# A nanobody against a DUF4136 domain-containing protein

The target is a DUF4136 domain-containing protein from a Verrucomicrobiales bacterium.

Target sequence: MKTLLCALLLTATLGCQSGSARVEQLFGGPQTMAALRAPDSTLAWRTSAKFAVKEGTETKGKLADYVILNGPVPVKESISTAIAGLLKKDIYEWNMAKGCEPIPGVAIEYTKGGDKLLIFFCFECDILLTYLNSKRVGGEDFDRIHRALAIEVKKIFTNDPAIQKL

Starting nanobody: QVQLVESGGGLVQPGGSLRLSCAASGILDNIDSMGWYRQAPGKQRELVARSKNYGGTMYADSVKGRFTISRDNDKSTVYLQMNSLKPEDTAVYYCNIRLSDPETGEVTESWGQGTQVTVSS

Co-folded model of the target and the binder:
Amino acid sequence: MKTLLCALLLTATLGCQSGSARVEQLFGGPQTMAALRAPDSTLAWRTSAKFAVKEGTETKGKLADYVILNGPVPVKESISTAIAGLLKKDIYEWNMAKGCEPIPGVAIEYTKGGDKLLIFFCFECDILLTYLNSKRVGGEDFDRIHRALAIEVKKIFTNDPAIQKL
Amino acid sequence: QVQLVESGGGLVQPGGSLRLSCAASGILDNIDSMGWYRQAPGKQRELVARSKNYGGTMYADSVKGRFTISRDNDKSTVYLQMNSLKPEDTAVYYCNIRLSDPETGEVTESWGQGTQVTVSS
């Protein structure tokens, strides 16, 4: 559907991309999509932003631009596959603005070969942020998959009251 | 089934204002969000604004600061206040509702028939 609509406009503008190309770009390109499709391993963390951490809360280091509160936790293959299946579809509302500063509470890392695709999720804002090998490569909304993604994340952090409230 | 009825469209001069309304009825369990899309002749339908039950609101860059989405949850109604209207805002405006399955998270959408907004000098 979306590919056919873009095909009608490909000759007219430089800004028209297929949905598949935009999704690949969000995750750092076609090679990084291999980590999402068929990872060697998947890890998850509870995270926060440094400015949002209450005084006296112990952090366990940093993960890219954010602080670690807990983890890593290995992610079962079935859960890893379900989350990847949601993320790799063109579910994104491209070119939209939100008035929310993300405080990601969950990070998930897909590893394949030497590449680490790290994805932060802020469920308060429905904003995800993508990092390849600790370098920011993208960010978008995940409004359309909020509940489906929350269902899977709850399976990872079964004893976390904040996650179970999602 | 969910039914959506839009109202409030019309003809307005540049710089003018309109307020669109969309009332939802039918089986409305597990509303995820309500929103407004628009489609101008020869163009693809685009998201204008969305009001979510969680995560707030979102706006297309082209309307941010001029349009305001709001909801009356008791009446299952969403509104779009459109200020400082420009000729490029001319389109058919469609109301959209997203419902999600509480067990699977599967999203389904329903659409209104649309209301015409014309901004002409």

The structures and the changes in binding described here were all computed; none was measured. Residues are numbered sequentially along each chain.

## Glu109 and Tyr54, opposite the target's Arg144 and His146

The first step put glutamine in place of Glu109, in the nanobody's third binding loop (CDR3). Glu109 had formed a salt bridge with the target's Arg144, which lies in a loop. Predicted affinity decreased, and Glu109 was kept. The new side chain could not be placed with confidence, so its contacts are unknown. Glutamine is close to glutamate in size but carries no charge, so the likely cost was the attraction to Arg144.

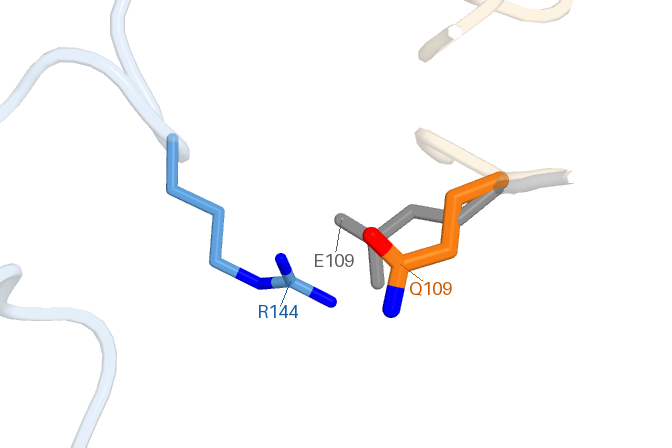
Glutamine in place of Glu109, laid onto the earlier design's pose, with the old side chain in gray, the new one in orange and the target's Arg144 in blue. These views use one predicted model apiece and draw its polar contacts as dashes; the text counts only contacts that most of the models share.

The second step moved to CDR2, the second binding loop, with valine in place of Tyr54. The tyrosine had rested against the target's His146, on a helix. The mutation was predicted to be deleterious, and the running best did not change. No reliable position emerged for the valine. A plausible reason is that valine, smaller and not aromatic, covers less of the histidine than tyrosine does.

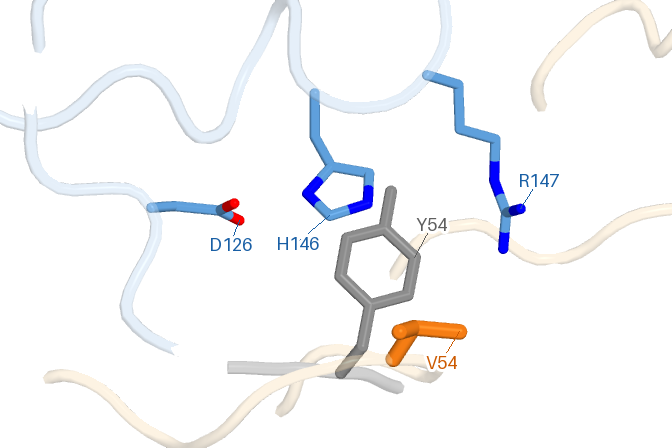
Valine in place of Tyr54, with the target's Asp126, His146 and Arg147.

## Gly105 and its partners in CDR2

Next came glutamine in place of Gly105, in CDR3. This glycine had made only slight contact with the target's Arg147, Ala148 and Ile151, all on the same helix as His146. The variant underperformed the running best in silico and was dropped. The modelled glutamine could not be located reliably. Glycine has no side chain, so a long one at this spot may simply have lacked room against the helix.

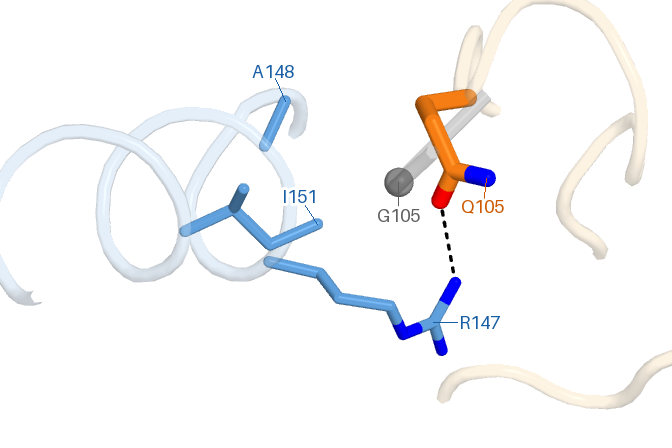
Glutamine in place of Gly105, with the target's Arg147, Ala148 and Ile151.

The fourth step kept that same glutamine at position 105 and added a second mutation, aspartate in place of Lys52 in CDR2. Lys52 had formed salt bridges with the target's Asp126 and Asp143 and lain against Asp143, while sitting near the like-charged Lys98. Predicted affinity fell far below that of the running best, and neither mutation was carried forward. Neither new side chain had a dependable pose. Because glutamine at 105 had already scored worse alone, the loss cannot all be assigned to position 52. Still, an aspartate there would probably be repelled by Asp126 and Asp143.

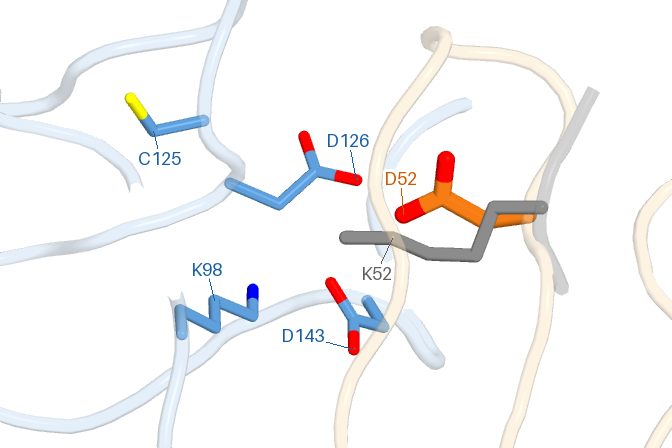
Aspartate in place of Lys52, laid onto the earlier design's pose, with the target's Lys98, Cys125, Asp126 and Asp143.

The fifth step paired threonine in place of Gly55, in CDR2, with aspartate in place of Gly105. Gly55 had made only marginal contact with the target's Glu124, and Gly105 still touched the helix lightly. The pair was much inferior by the score, and both glycines stayed. Neither replacement was placed with confidence. An aspartate near Arg147 might have been expected to help on charge alone, so the contacts do not explain the size of the drop, nor which mutation caused it.

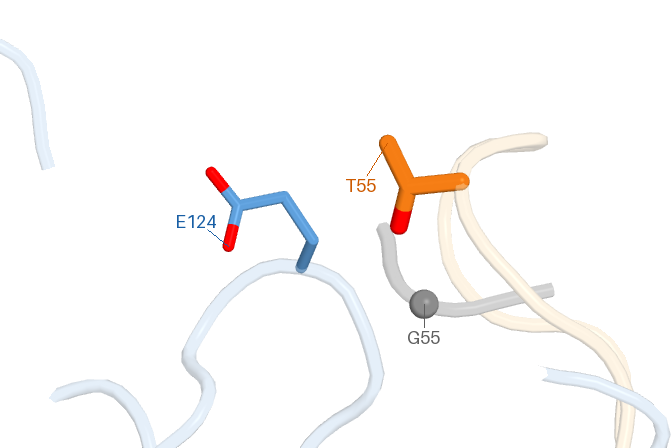
Threonine in place of Gly55, with the target's Glu124.

## Tyr54 and Ser100, near His146 and Arg147

The sixth step combined glutamate in place of Tyr54 with asparagine in place of Ser100. The tyrosine had packed against the target's His146. Ser100, in CDR3, had hydrogen-bonded to Arg147 and lain against it. Together they were predicted to be deleterious, and the running best stood. The model settled on no trustworthy arrangement for either residue. Glutamate, like valine before it, lacks tyrosine's aromatic ring, which may have mattered, but the share owed to asparagine is unknown.

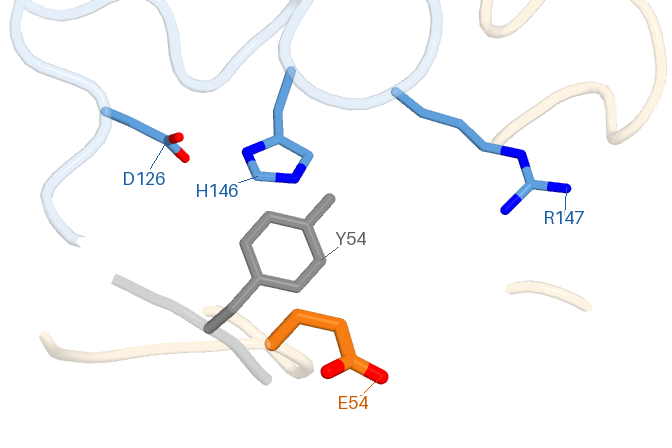
Glutamate in place of Tyr54, with the target's Asp126, His146 and Arg147.

The seventh step tested Ser100 by itself, with glutamate in its place. The serine's hydrogen bond and packing, both to Arg147, were again at stake. Predicted affinity was lower than the running best's, so the serine remained. The glutamate's position was uncertain. Its charge is opposite to that of Arg147, so charge does not account for the result; the larger side chain may have fitted less well than the small serine.

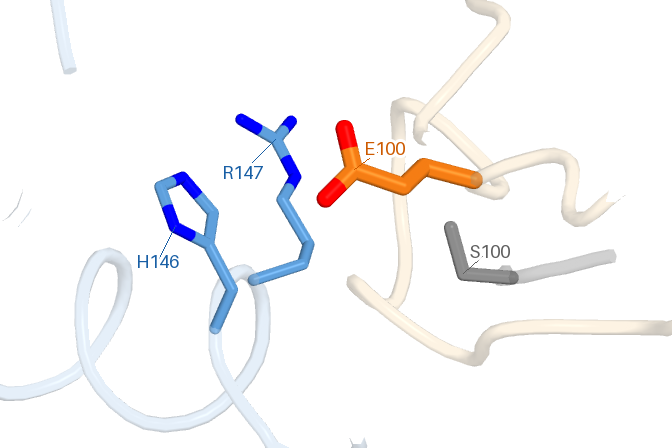
Glutamate in place of Ser100, with the target's His146 and Arg147.

## Gly55 and Met58 in CDR2

The eighth step placed arginine at position 55, where Gly55 had only grazed the target's Glu124. This variant outperformed the running best in silico and replaced it, so Arg55 was carried forward. The arginine formed a salt bridge with Asp126, on a strand, and lay against both Asp126 and His146. Tyr54 lost its packing on His146 in the process. The likely gain was a positive charge set among the target's acidic residues, enough to outweigh the lost tyrosine contact.

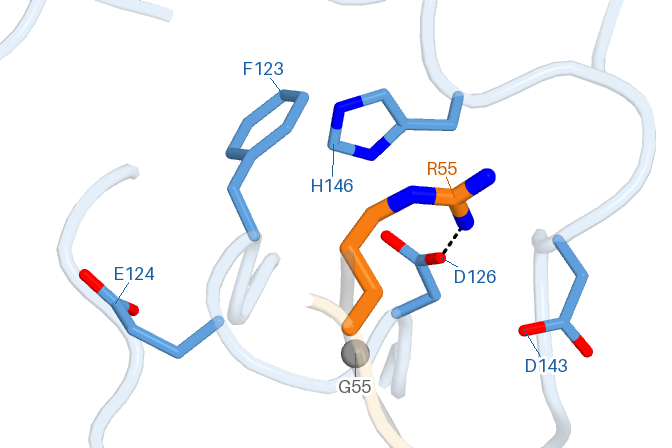
Arginine in place of Gly55, with the target's Phe123, Glu124, Asp126, Asp143 and His146.

The ninth step changed two positions: lysine in place of Met58, in CDR2, and valine in place of Gly105. Met58 had packed against the target's Glu93, Met96, Lys98 and Asp143, while Gly105 still made its faint contacts with the helix. The pair was predicted to be deleterious, and neither mutation was kept. Here the new contacts were clear. Lys58 formed salt bridges with Glu93, Asp141 and Asp143, and packed on Met96, Lys98 and Asp141. Val105 rested on Ala148, and the backbone of the nanobody's Asp101 hydrogen-bonded to Arg147. In exchange, Arg55 no longer packed on Asp126, and Glu109 lost its salt bridge with Arg144. Those losses may have outweighed the new charge pairs, though the two mutations cannot be separated here.

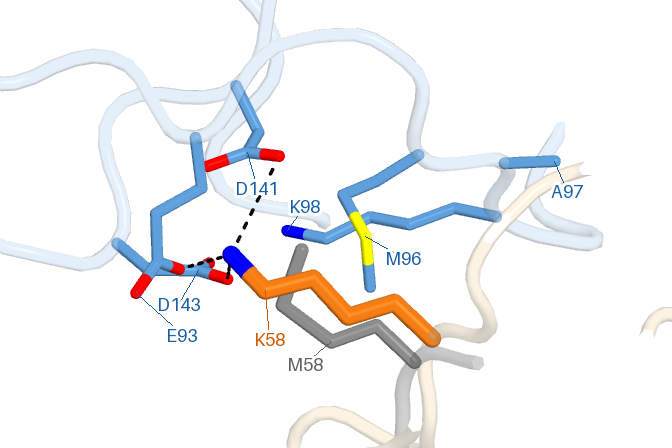
Lysine in place of Met58, with the target's Glu93, Met96, Ala97, Lys98, Asp141 and Asp143.

## Glu109 and Arg98, the charged residues of CDR3

The tenth step returned to Glu109, still in its salt bridge with the target's Arg144, and put tryptophan there. Predicted affinity dropped by a large margin, and the glutamate stayed. The tryptophan had no well-defined pose. Its ring is bulky and uncharged, so it could not replace the ionic partner that Arg144 probably favors.

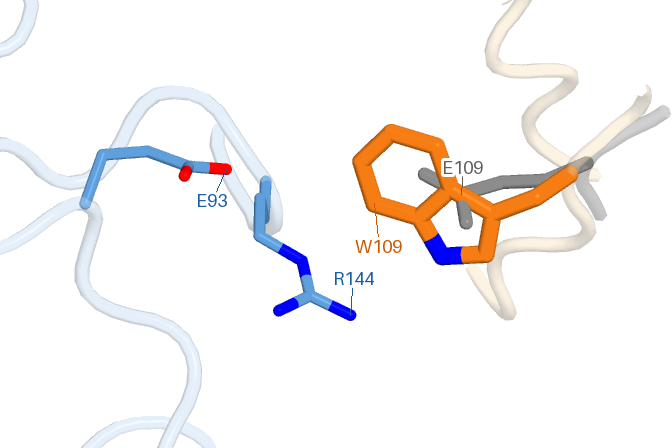
Tryptophan in place of Glu109, with the target's Glu93 and Arg144.

Isoleucine in place of Glu109 followed, with the same salt bridge at stake. It too was far inferior by the score and was set aside. Its placement was equally unsure. Isoleucine is smaller than tryptophan but also uncharged, which again points to the missing negative charge.

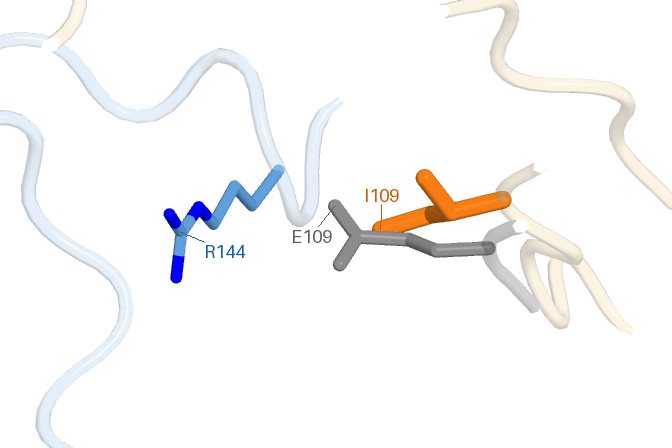
Isoleucine in place of Glu109, with the target's Arg144.

The twelfth step reversed a charge: glutamate in place of Arg98. The arginine had formed a salt bridge with the target's Glu93 and packed on Arg144, despite the like charge there. The mutation was predicted to be strongly deleterious, and Arg98 was retained. No contacts could be assigned to the glutamate with confidence. Two negative side chains, Glu98 and the target's Glu93, would be expected to repel each other where there had been attraction.

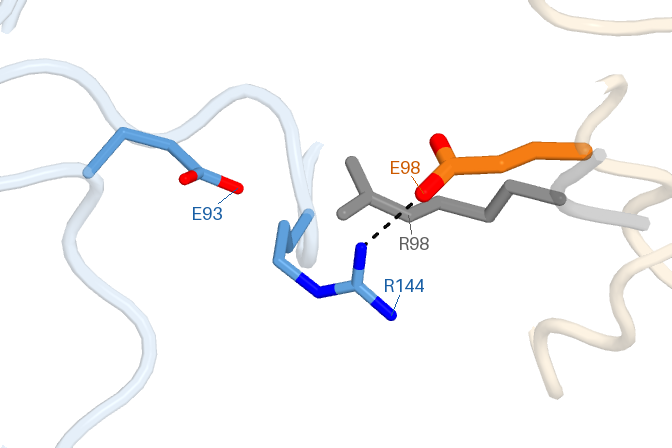
Glutamate in place of Arg98, with the target's Glu93 and Arg144.

## Lys52 and Tyr59 in CDR2

The thirteenth step introduced two glutamines, one in place of Lys52 and one in place of Tyr59. Lys52 had its salt bridges with the target's Asp126 and Asp143, and its awkward closeness to Lys98. Tyr59 had paired with Ala97 through a hydrogen bond between the two backbones. Predicted affinity increased, and both glutamines joined the running best. Gln52 hydrogen-bonded to Asp143 and packed on it, and Gln59 kept the backbone bond to Ala97. One reading is that an uncharged, polar residue at 52 avoids repulsion from Lys98 while still serving Asp143. The two mutations were never tried apart, so the credit remains shared.

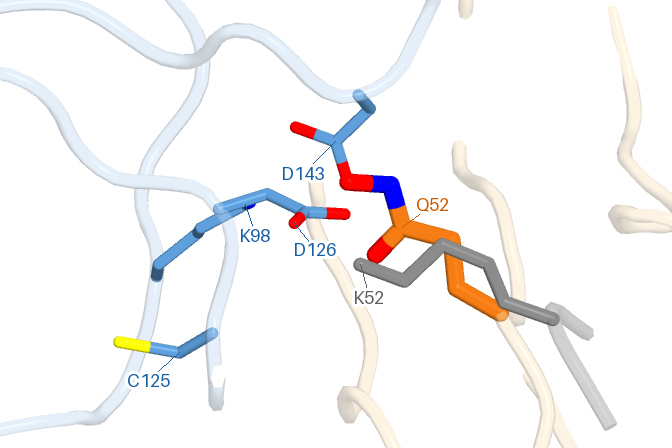
Glutamine in place of Lys52, with the target's Lys98, Cys125, Asp126 and Asp143.

## Arg55, beside Asp126 and His146

The fourteenth step put valine in place of Arg55. By now the arginine held its salt bridge with the target's Asp126, hydrogen-bonded to His146 and packed on both. The variant was far worse than the running best in silico, so Arg55 stayed. The valine's pose was not reliable. A short, nonpolar side chain can supply neither the charge nor the hydrogen bond, which probably explains the drop.

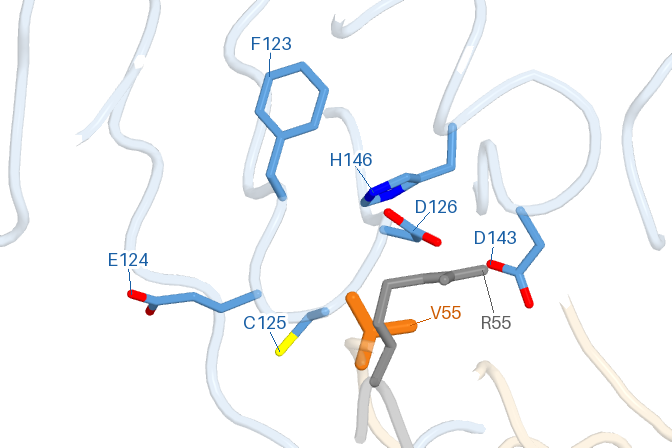
Valine in place of Arg55, with the target's Phe123, Glu124, Cys125, Asp126, Asp143 and His146.

The fifteenth step tried isoleucine in place of Arg55 together with serine in place of Thr57, a CDR2 residue that had only skimmed the target's Ala97 and Lys98. Predicted affinity was again much lower, and neither change was adopted. Both new residues were poorly defined in the model. Loss of the arginine's charge is the likelier cause, given the valine result, but the serine's part was not isolated.

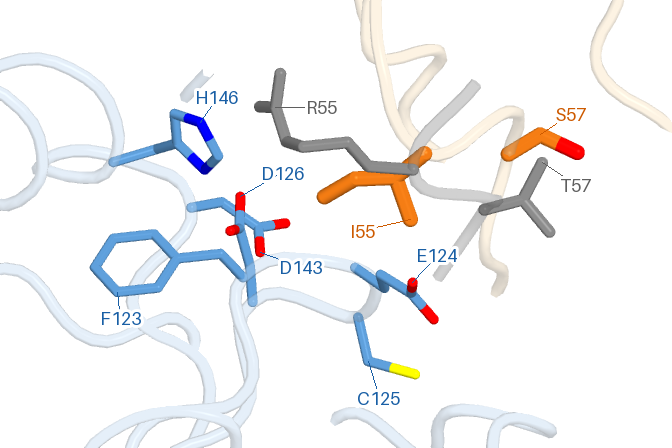
Isoleucine in place of Arg55 and serine in place of Thr57, with the target's Phe123, Glu124, Cys125, Asp126, Asp143 and His146.

The sixteenth step placed tyrosine at position 55, putting the same arginine contacts at risk. It underperformed heavily by the score, and the arginine was kept. The tyrosine could not be positioned with certainty. It is large and can hydrogen-bond, but it has no positive charge to offer Asp126, so size and polarity alone seem not to suffice.

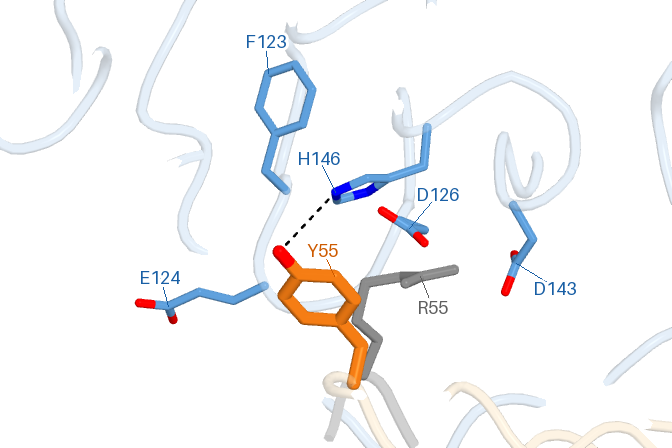
Tyrosine in place of Arg55, with the target's Phe123, Glu124, Asp126, Asp143 and His146.

## Asp32 in CDR1 and Met58 in CDR2

The seventeenth step turned to the first binding loop, CDR1, with glutamate in place of Asp32. The aspartate had made only slight contact with the target's Asp143, a residue of like charge. The mutation was predicted to be beneficial, and Glu32 entered the running best. It formed a salt bridge with Arg147. Nearby, the nanobody's Ser33 gained a hydrogen bond to Asp143, and Gln52 gained hydrogen bonds to Lys98 and Asp126. Met58 stopped packing on Asp143, and Val107 stopped packing on Arg144. Glutamate's longer side chain probably let the same negative charge reach Arg147.

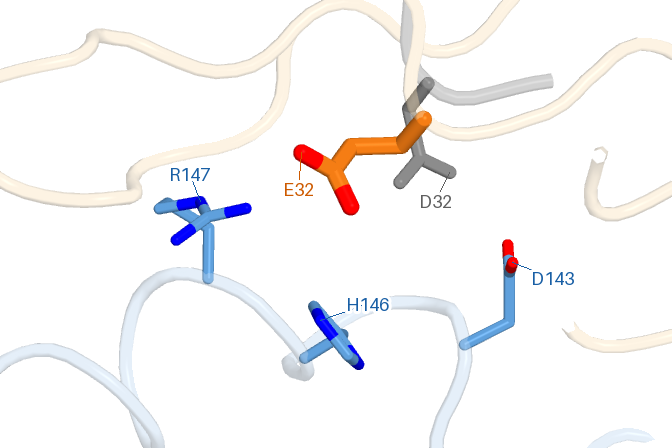
Glutamate in place of Asp32, with the target's Asp143, His146 and Arg147.

The eighteenth step tried lysine in place of Met58 again, this time alone. The methionine was packing on the target's Glu93, Met96 and Asp141. The mutation was predicted to be roughly neutral, and Met58 stayed in the running best. Lys58 formed salt bridges with Glu93 and Asp141 and packed on both, as well as on Met96 and Lys98. Tyr37 gained a hydrogen bond to Glu93, and Arg50 packed on it. Gln52, however, lost its hydrogen bonds to Lys98 and Asp143. The gains and losses may have roughly cancelled.

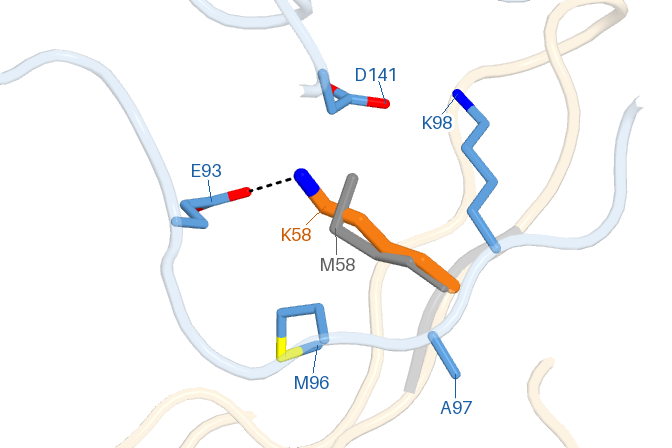
Lysine in place of Met58, with the target's Glu93, Met96, Ala97, Lys98 and Asp141.

## The best design and what this target wants

The best design overall carried four mutations from the start: glutamate at 32, glutamine at 52, arginine at 55 and glutamine at 59. Its predicted affinity was far higher than the starting nanobody's.

Best design: QVQLVESGGGLVQPGGSLRLSCAASGILDNIESMGWYRQAPGKQRELVARSQNYRGTMQADSVKGRFTISRDNDKSTVYLQMNSLKPEDTAVYYCNIRLSDPETGEVTESWGQGTQVTVSS

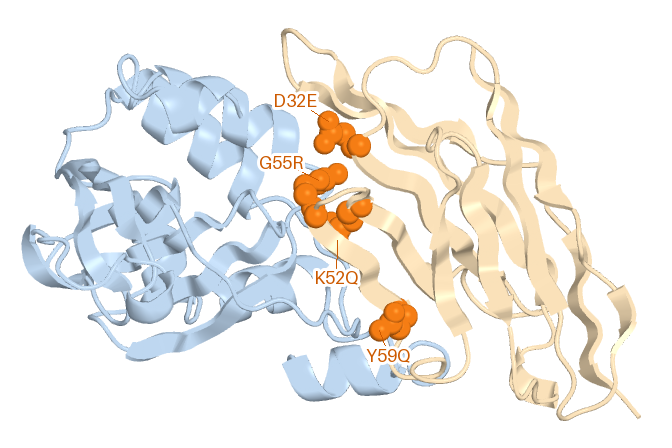
The whole final complex, with the target in pale blue, the binder in pale orange and the side chains that differ from the start shown as orange spheres.

The predictions favor a binder that matches this target's mixed charges one by one. Position 55 wants arginine, beside the target's Asp126 and Asp143; valine and tyrosine there each cost a great deal. In CDR3, Arg98 suits Glu93 and Glu109 suits Arg144. Reversing the first charge, or removing the second, was predicted to hurt every time.

Position 32 favors a glutamate long enough to reach Arg147. Position 52 appears to favor a polar, uncharged glutamine among Lys98, Asp126 and Asp143, though that gain came jointly with glutamine at 59. An aspartate at 52 looks unwise, with the caution that it was tried only alongside a mutation already predicted to be harmful.

Small residues seem best near the helix. Ser100 was better than glutamate, and Gly105 better than glutamine; every other change at 105 also lost, but always in company. Position 58 tolerates either methionine or lysine in the best design's setting. Tyr54 was worth keeping before Arg55 arrived, but it lost its His146 contact afterward and was not tested again.

The main things to avoid are uncharged residues at 55 and 109, a negative charge facing Glu93, and added bulk at 105.